The target is a bacterial AsnC family transcriptional regulator.

Target sequence: MGLRAYLLIRIADDVSREQAEKALRQVEGMPEVDFADPVVGSYDLVVMVETAQNAGAVAEQICRLAWVKSLEILKITTSFERHRAPAA

Starting nanobody, numbered sequentially along the chain: EVQLVESGGGLVQTGGSLRLSCTASGSISIFSGMGWYRQVPGTQYELVAGIDSGGSTDYEDSVKGRFTISRDNAKNTLYLQMNSLKPEDTGMYYCAGIRRANYIKSWGQGTQVTVSS

The predicted pose of the binder on its target:
């Protein structure tokens, strides 16, 4: 059991279908990744990660990949924890 | 929103050198990592060089020993020193930074590097 998060990813402009499929396989091959699904909407890809220590480190590792235009992390919690001030 | 603007690209002969600069509209200390990426139009982007907030660097294999990434926090500028340039280094070079708070990636508009044989 470890720390879990969703990563909401936009893929870089001018990435071909072939390149996007390669990118998906690259992410799916990472040991911390539980699943990765292409999606339609404000994002192109949703990735579920689980790690023993730091989901943010996994997010940064993925965010550095060249095909990633942007990434937002949503950390999974067992209870509702609402922000009362801007997130750090 | 922090904007990143690249400069220093141009036409250079094989074996030549260029220094790319990426100037931020605000403090680059907001980024946990920054990097240089390149693309020939119609091909995939590749990470050329990265530097984290602690100064640790990494390079794509084909540029090791020829390219050096560095940053100057006082000038809010990221650099890429490119030596021993080859025609395969030709491409559009982009600066990017990853925000430490939320991992949002900020990109510049790119600067063209063309290496003639």
């Amino acid at each position: 059991m470890g720390l879990r998060a969703y990563l909401l990813i936009r893929i870089a402009d001018d990435v071909s279908r072939e390149q996007a499929e390669k990118a998906l396989r690259q992410v799916e091959g990472m040991p911390e990744v539980d699943f990765a699904d292409p999606v339609v909407g404000s994002y192109d890809l949703v990735v579920m990660v689980e790690t023993a220590q730091n989901a943010g480190a996994v997010a940064e590792q993925i965010c550095r990949l060249a095909w990633v235009k942007s990434l937002e992390i949503l950390k999974i919690t067992t209870s509702f924890e609402r922000h009362r001030a801007p997130a750090a | 929103e922090v904007q990143l603007v690249e400069s220093g690209g141009g036409l250079v002969q094989t074996g030549g050198s260029l220094r790319l600069s990426c100037t931020a509209s605000g403090s680059i200390s907001i980024f946990s990592g920054m990097g240089w990426y390149r693309q020939v139009p119609g091909t995939q982007y590749e990470l050329v060089a990265g530097i984290d907030s602690g100064g640790s660097t990494d390079y794509e294999d084909s540029v090791k020993g020829r390219f050096t990434i560095s940053r100057d926090n006082a000038k809010n500028t990221l650099y890429l020193q490119m030596n021993s340039l080859k025609p395969e280094d030709t491409g559009m070079y982009y600066c990017a930074g990853i925000r430490r708070a939320n991992y949002i990636k900020s990109w510049g508009q790119g600067t063209q590097v063309t290496v003639s044989s």

All structures and binding effects here are predicted by computer, not measured in a laboratory.

## Serine at 103

Q: What does p.Tyr103Ser do in the nanobody's CDR3 loop?

A: It brings a large predicted loss. The binder's Tyr103 lies against the target's helix residues Gly56, Ala59 and Glu60 and strand residue Ile73. The mutant has no reliable pose, probably because serine is too small to cover that patch.

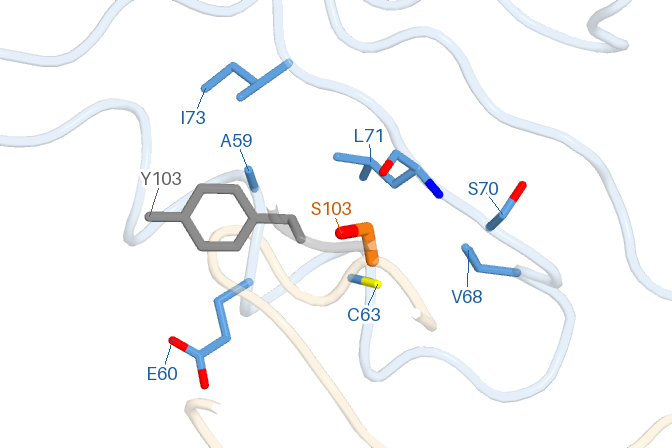
p.Tyr103Ser laid onto the earlier pose, with the old side chain gray, the new one orange, and target residues including Ala59, Glu60 and Ile73 blue. Dashes in these pictures mark polar contacts in a single prediction; only those that persist from model to model count as bonds in the text.

## Proline at 105

Q: How does p.Lys105Pro, further along CDR3, fare?

A: It is computed to be strongly unfavorable. The binder's Lys105 rests on target Cys63 and hydrogen-bonds to the backbone of Cys63, Leu65 and Val68, where a helix runs into a loop. Proline has neither the reach nor a hydrogen-bond donor, and the mutant cannot be placed with confidence.

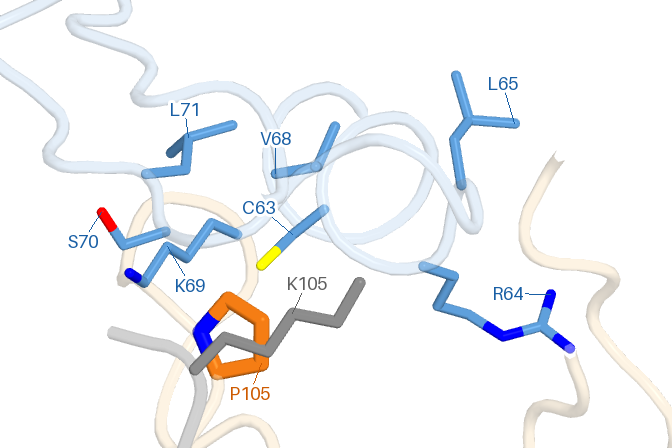
p.Lys105Pro laid onto the earlier pose, near target Cys63, Leu65 and Val68.

## Tyrosine at 105

Q: What about an aromatic ring there, with p.Lys105Tyr?

A: This is predicted to be very harmful, and no dependable pose emerges. Lysine's ammonium group can donate hydrogen bonds in several directions, which suits the exposed carbonyls at a helix end. Tyrosine's lone hydroxyl probably cannot do the same.

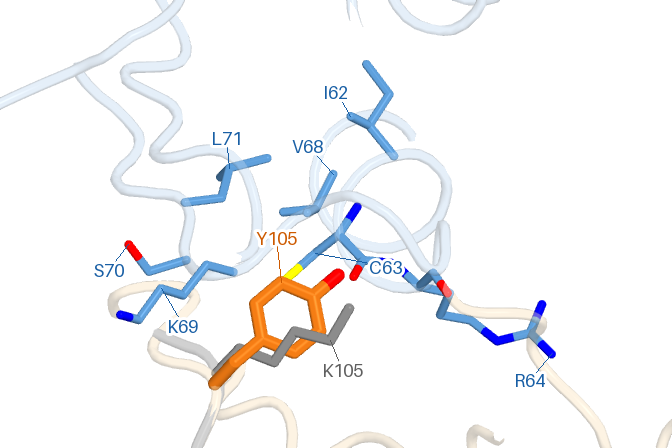
p.Lys105Tyr laid onto the earlier pose, near target Cys63, Arg64 and Val68.

## Alanine at 33, leucine at 98

Q: What comes of p.Gly33Ala + p.Ile98Leu, in CDR1 and CDR3?

A: The pair gives a large predicted loss. The binder's Gly33 only grazes target Glu60, while Ile98 sits against target Glu60, Cys63 and Arg64. An added methyl or a relocated branch could spoil the fit to this helix, but the mutant's pose is uncertain and neither mutation can be blamed alone.

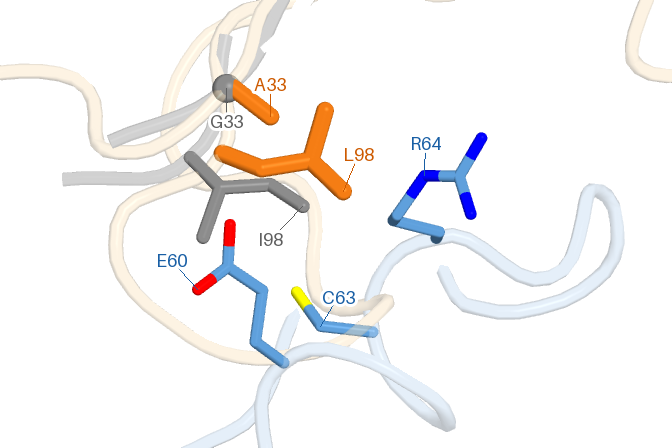
p.Gly33Ala + p.Ile98Leu laid onto the earlier pose, beside target Glu60, Cys63 and Arg64.

## Glutamine at 58, tyrosine at 104

Q: How does p.Asp58Gln + p.Ile104Tyr, in CDR2 and CDR3, compare?

A: It is predicted to be harmless but no improvement, so the starting design stays. Binder position 58 trades its salt bridge with target Arg64 for a faint touch, and position 104 loses its slight contact with target Leu71. The binder's Tyr103 gains a hydrogen bond to the backbone of target Gly56, which may compensate.

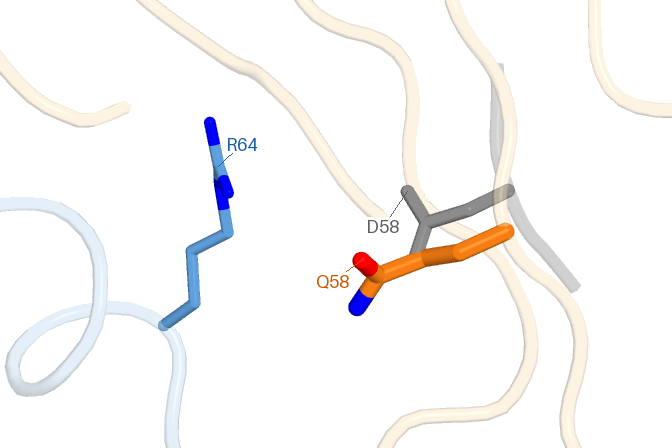
p.Asp58Gln beside target Arg64.

## Serine at 54, arginine at 104

Q: And p.Gly54Ser + p.Ile104Arg, in the same two loops?

A: This is a large predicted gain, and the mutant becomes the best design so far. The contacts do not explain it: binder position 54 has no steady partner before or after, and Arg104 merely brushes target Leu71, as isoleucine does. Both mutations carry forward, their separate shares unknown.

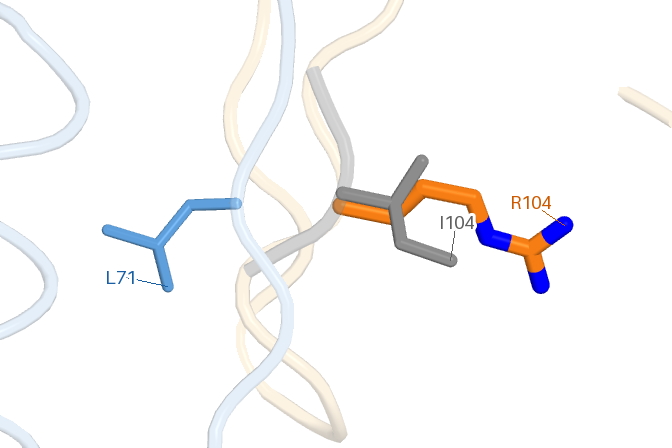
p.Ile104Arg beside target Leu71.

## Arginine at 103

Q: On this new background, what does p.Tyr103Arg do?

A: It is computed to be highly unfavorable, leaving no trustworthy pose. Target Gly56, Ala59 and Ile73 offer a largely nonpolar surface, which plausibly suits a flat ring better than a flexible, charged chain.

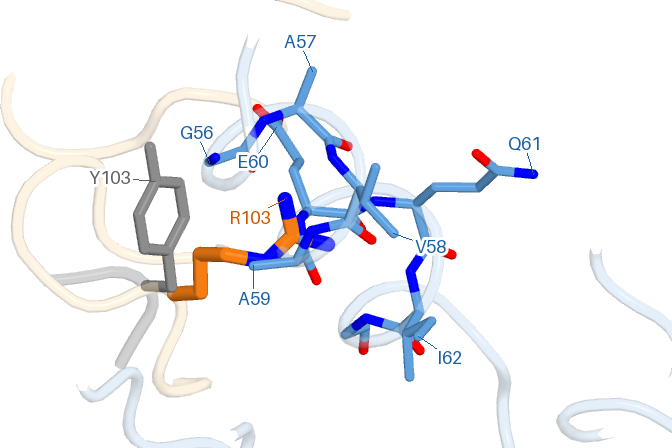
p.Tyr103Arg laid onto the earlier pose, near target Gly56, Ala59 and Glu60.

## Tryptophan at 33

Q: What happens when p.Gly33Trp puts the largest side chain into CDR1?

A: It is predicted to be helpful and joins the best design so far. Where glycine hardly reaches target Glu60, tryptophan lies against target Arg64, and aromatic rings generally pair well with arginine. The salt bridge from the binder's Asp58 to that arginine disappears, so the new packing seems to outweigh it.

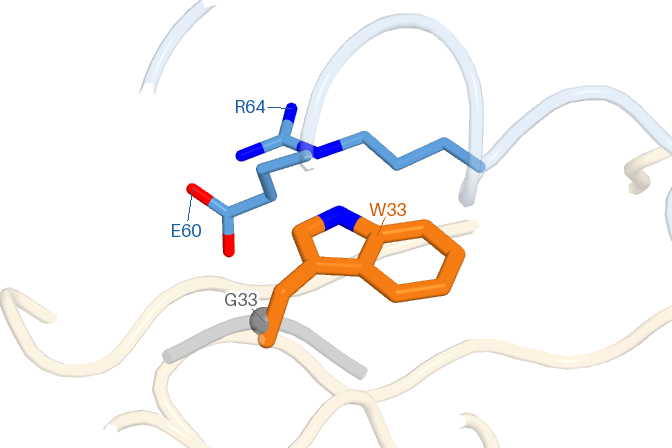
p.Gly33Trp beside target Glu60 and Arg64.

## Asparagine at 32

Q: How does the neighboring p.Ser32Asn fare?

A: It is computed to be neutral and is not kept. Serine and asparagine both hydrogen-bond to target Glu60, suggesting that either small donor serves.

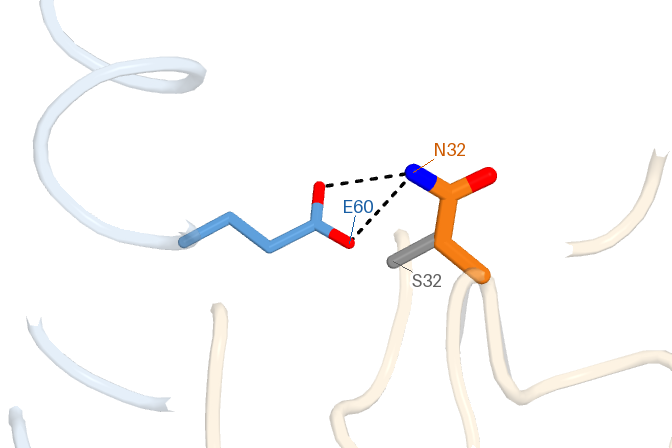
p.Ser32Asn beside target Glu60.

## Aspartate at 98

Q: What does a negative charge in CDR3, p.Ile98Asp, do?

A: The result is a large predicted loss, with no convincing pose. Aspartate lacks the nonpolar surface that isoleucine sets against target Glu60, Cys63 and Arg64, and its charge may also repel Glu60.

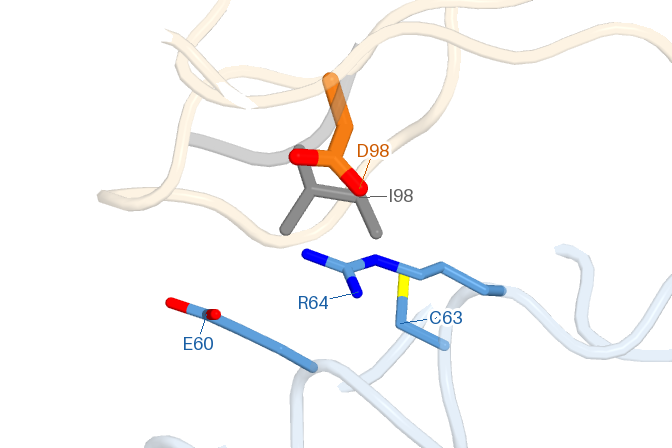
p.Ile98Asp with target Glu60, Cys63 and Arg64.

## Tyrosine at 104

Q: What is the effect of p.Arg104Tyr?

A: It is predicted to be very harmful. In the best design so far, the binder's Arg104 now forms a salt bridge with Glu72 on a target strand. Tyrosine finds no lasting contact and the pose shifts, so a bulky ring may be poorly accommodated here.

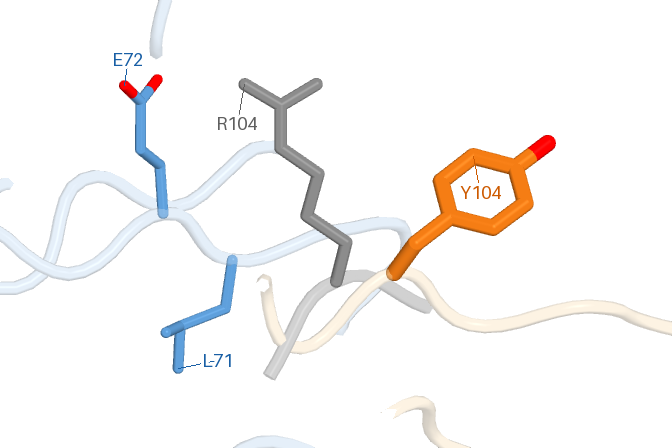
p.Arg104Tyr near target Leu71 and Glu72.

## Tryptophan at 103

Q: How does swapping one aromatic for another, p.Tyr103Trp, turn out?

A: It is computed to be strongly unfavorable. Tryptophan meets the same target residues as tyrosine, Gly56, Ala59, Glu60 and Ile73, so the contacts alone give no reason. The exact shape of the ring, or its hydroxyl, may matter.

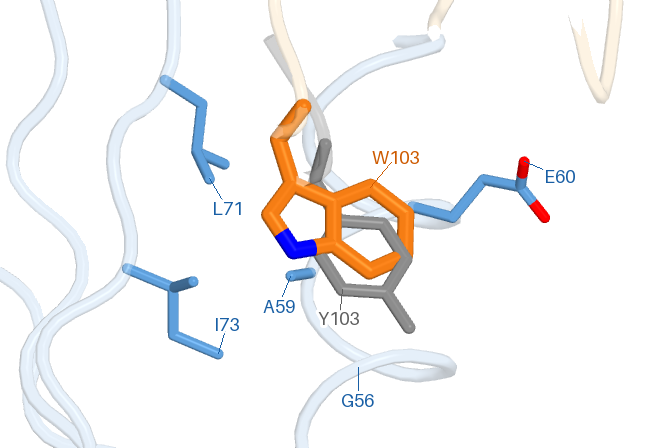
p.Tyr103Trp against target Gly56, Ala59, Glu60 and Ile73.

## Asparagine at 99

Q: What follows from removing a CDR3 charge with p.Arg99Asn?

A: It is computed to be favorable, and the mutant becomes the best design so far. Neither side chain contacts the target steadily, so the cause is unclear. An effect on the loop's shape or overall charge is possible.

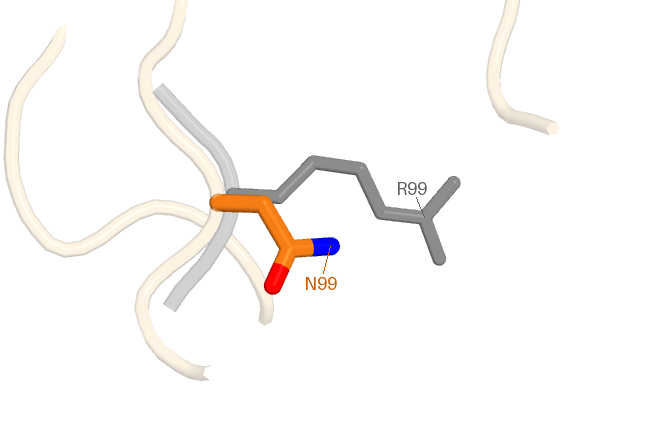
p.Arg99Asn, with no target residue close enough to draw.

## Arginine at 105

Q: What about p.Lys105Arg, which keeps the positive charge?

A: It brings a large predicted loss. Arginine retains the hydrogen bonds to the backbone of target Cys63, Leu65 and Val68 and also reaches that of Arg64, but no longer packs against Cys63. Elsewhere, the binder's Tyr45 leaves target Ala12, and its Trp107 loses a hydrogen bond to the backbone of target Lys69. The larger group appears to fit at the expense of the framework's contacts.

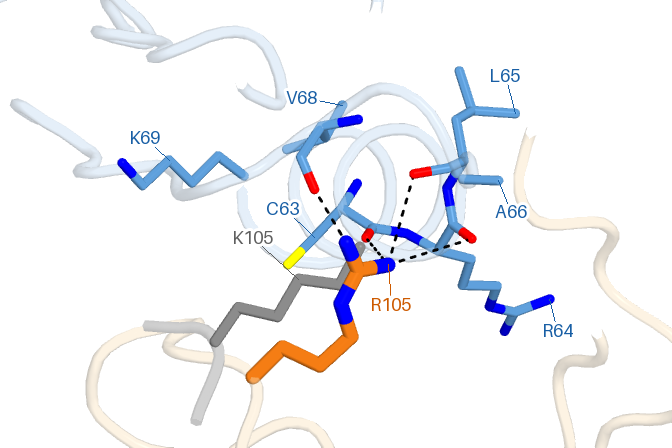
p.Lys105Arg beside target Cys63, Arg64, Leu65 and Val68.

## Methionine at 105

Q: How does p.Lys105Met, similar in shape but uncharged, fare?

A: It is predicted to be very harmful, with no reliable pose. Methionine's side chain cannot donate lysine's hydrogen bonds to the target backbone, which suggests that a slender chain alone is not enough.

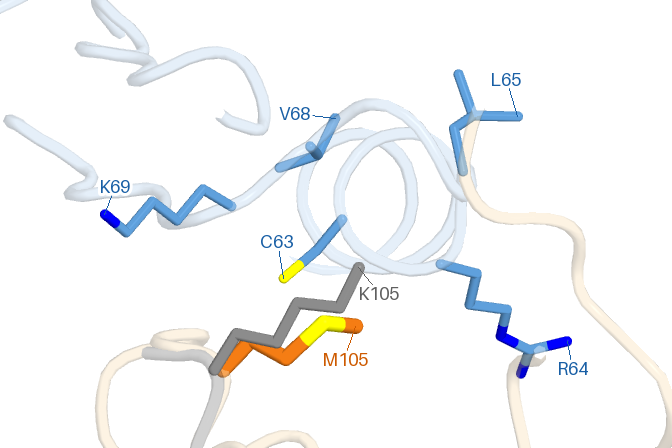
p.Lys105Met laid onto the earlier pose, near target Cys63, Leu65 and Val68.

## Lysine at 103

Q: What does p.Tyr103Lys do?

A: It gives a large predicted loss. Lysine still lies along target Gly56, Ala59 and Ile73, but loses the packing with Glu60 and forms no salt bridge to it. A narrow chain presumably covers this surface less well than tyrosine's ring.

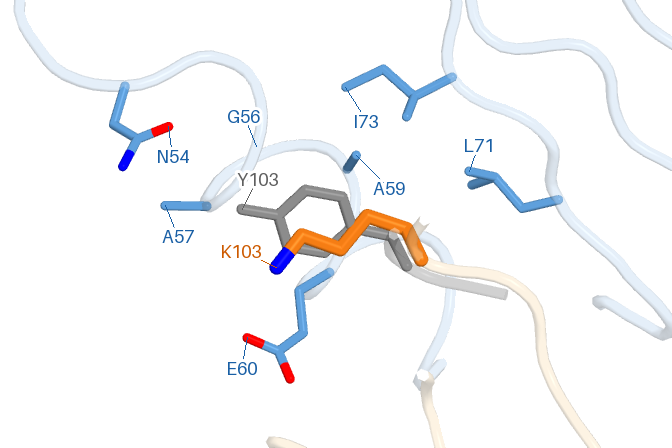
p.Tyr103Lys near target Gly56, Ala59, Glu60 and Ile73.

## Valine at 98

Q: What happens when p.Ile98Val trims away one carbon?

A: It is computed to be unfavorable. Valine keeps isoleucine's contact with target Cys63 but not those with Glu60 and Arg64, so the extra carbon seems to help span the helix face.

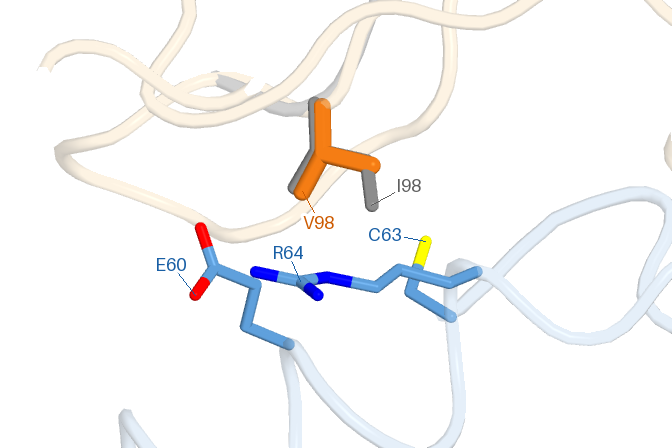
p.Ile98Val beside target Glu60, Cys63 and Arg64.

## Tyrosine at 33, lysine at 103

Q: How does the combination p.Trp33Tyr + p.Tyr103Lys turn out?

A: It is predicted to be very harmful, and the mutant cannot be placed confidently. It replaces both the ring on target Arg64 and the ring over target Gly56, Ala59, Glu60 and Ile73. Since p.Tyr103Lys alone is a large predicted loss, this says little about tyrosine at binder position 33.

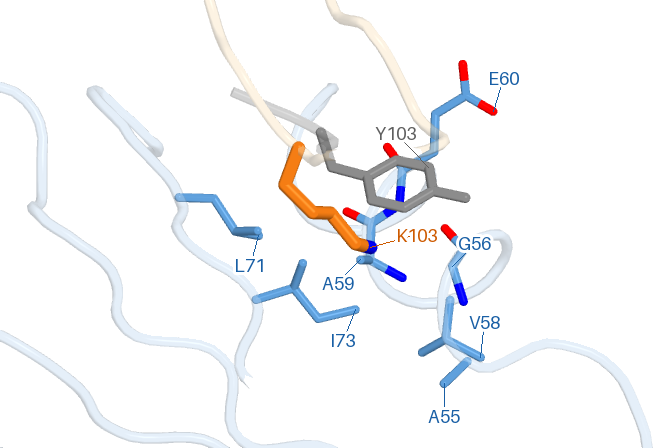
p.Tyr103Lys from the double mutant, laid onto the earlier pose near target Gly56, Ala59, Glu60 and Ile73.

## Serine at 104

Q: What is the effect of p.Arg104Ser?

A: It is predicted to be harmless, with no gain, so arginine stays. Serine gives up the packing and salt bridge with target Glu72 and only skims Leu71. That bridge therefore looks dispensable, and tyrosine's predicted loss here more likely reflects its ring.

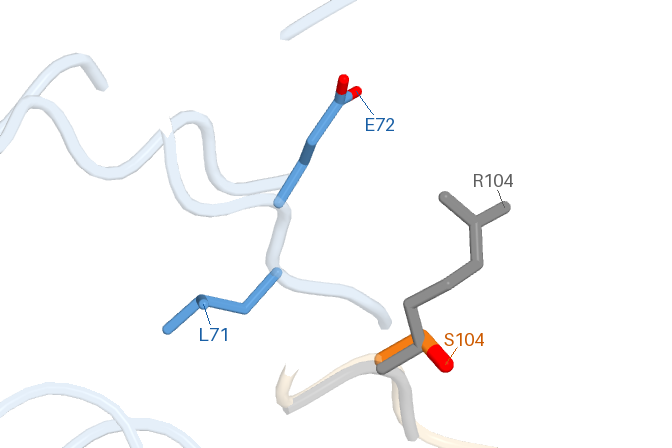
p.Arg104Ser near target Leu71 and Glu72.

## The resulting design

The best design overall carries p.Gly33Trp + p.Gly54Ser + p.Arg99Asn + p.Ile104Arg. It is a large predicted gain over the start, with a confidently modelled interface.

Final sequence: EVQLVESGGGLVQTGGSLRLSCTASGSISIFSWMGWYRQVPGTQYELVAGIDSSGSTDYEDSVKGRFTISRDNAKNTLYLQMNSLKPEDTGMYYCAGINRANYRKSWGQGTQVTVSS

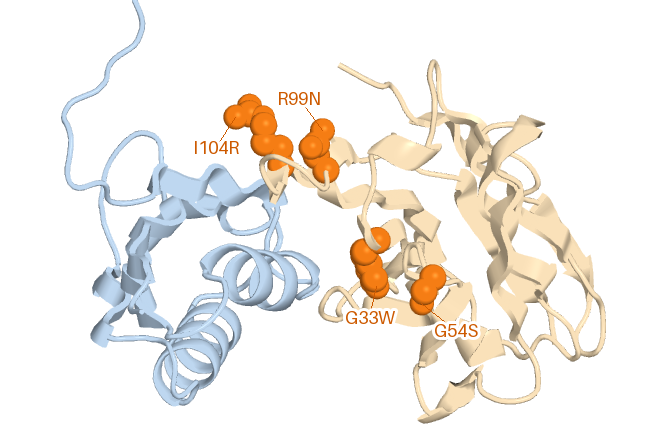
The final complex, with the target pale blue, the binder pale orange and the side chains that differ from the start as orange spheres.

## What this target wants

The predictions favor a binder whose CDR3 fits closely against the target helix spanning Gly56 to Arg64 and the loop after it. That means isoleucine at binder position 98 to span the helix face, tyrosine at 103 to cover the patch between helix and strand, and lysine at 105 to hydrogen-bond to the backbone at the helix end.

Around this core, they favor tryptophan at binder position 33 against target Arg64, and accept a small donor at 32 for target Glu60. Binder position 104 appears to suit a polar residue, either arginine or serine. Asparagine at 99 is favored without a steady contact, while the value of serine at 54 alone is unknown. The framework's Tyr37, Gln44, Tyr45 and Trp107 also touch the target, though no mutant tests them.

The predictions argue against tyrosine in place of the binder's Arg104, and against added charge at 98 or 103. Even conservative swaps in the core, such as valine at 98, tryptophan at 103 or arginine at 105, are computed to be unfavorable, so shape seems to matter there as well as chemistry.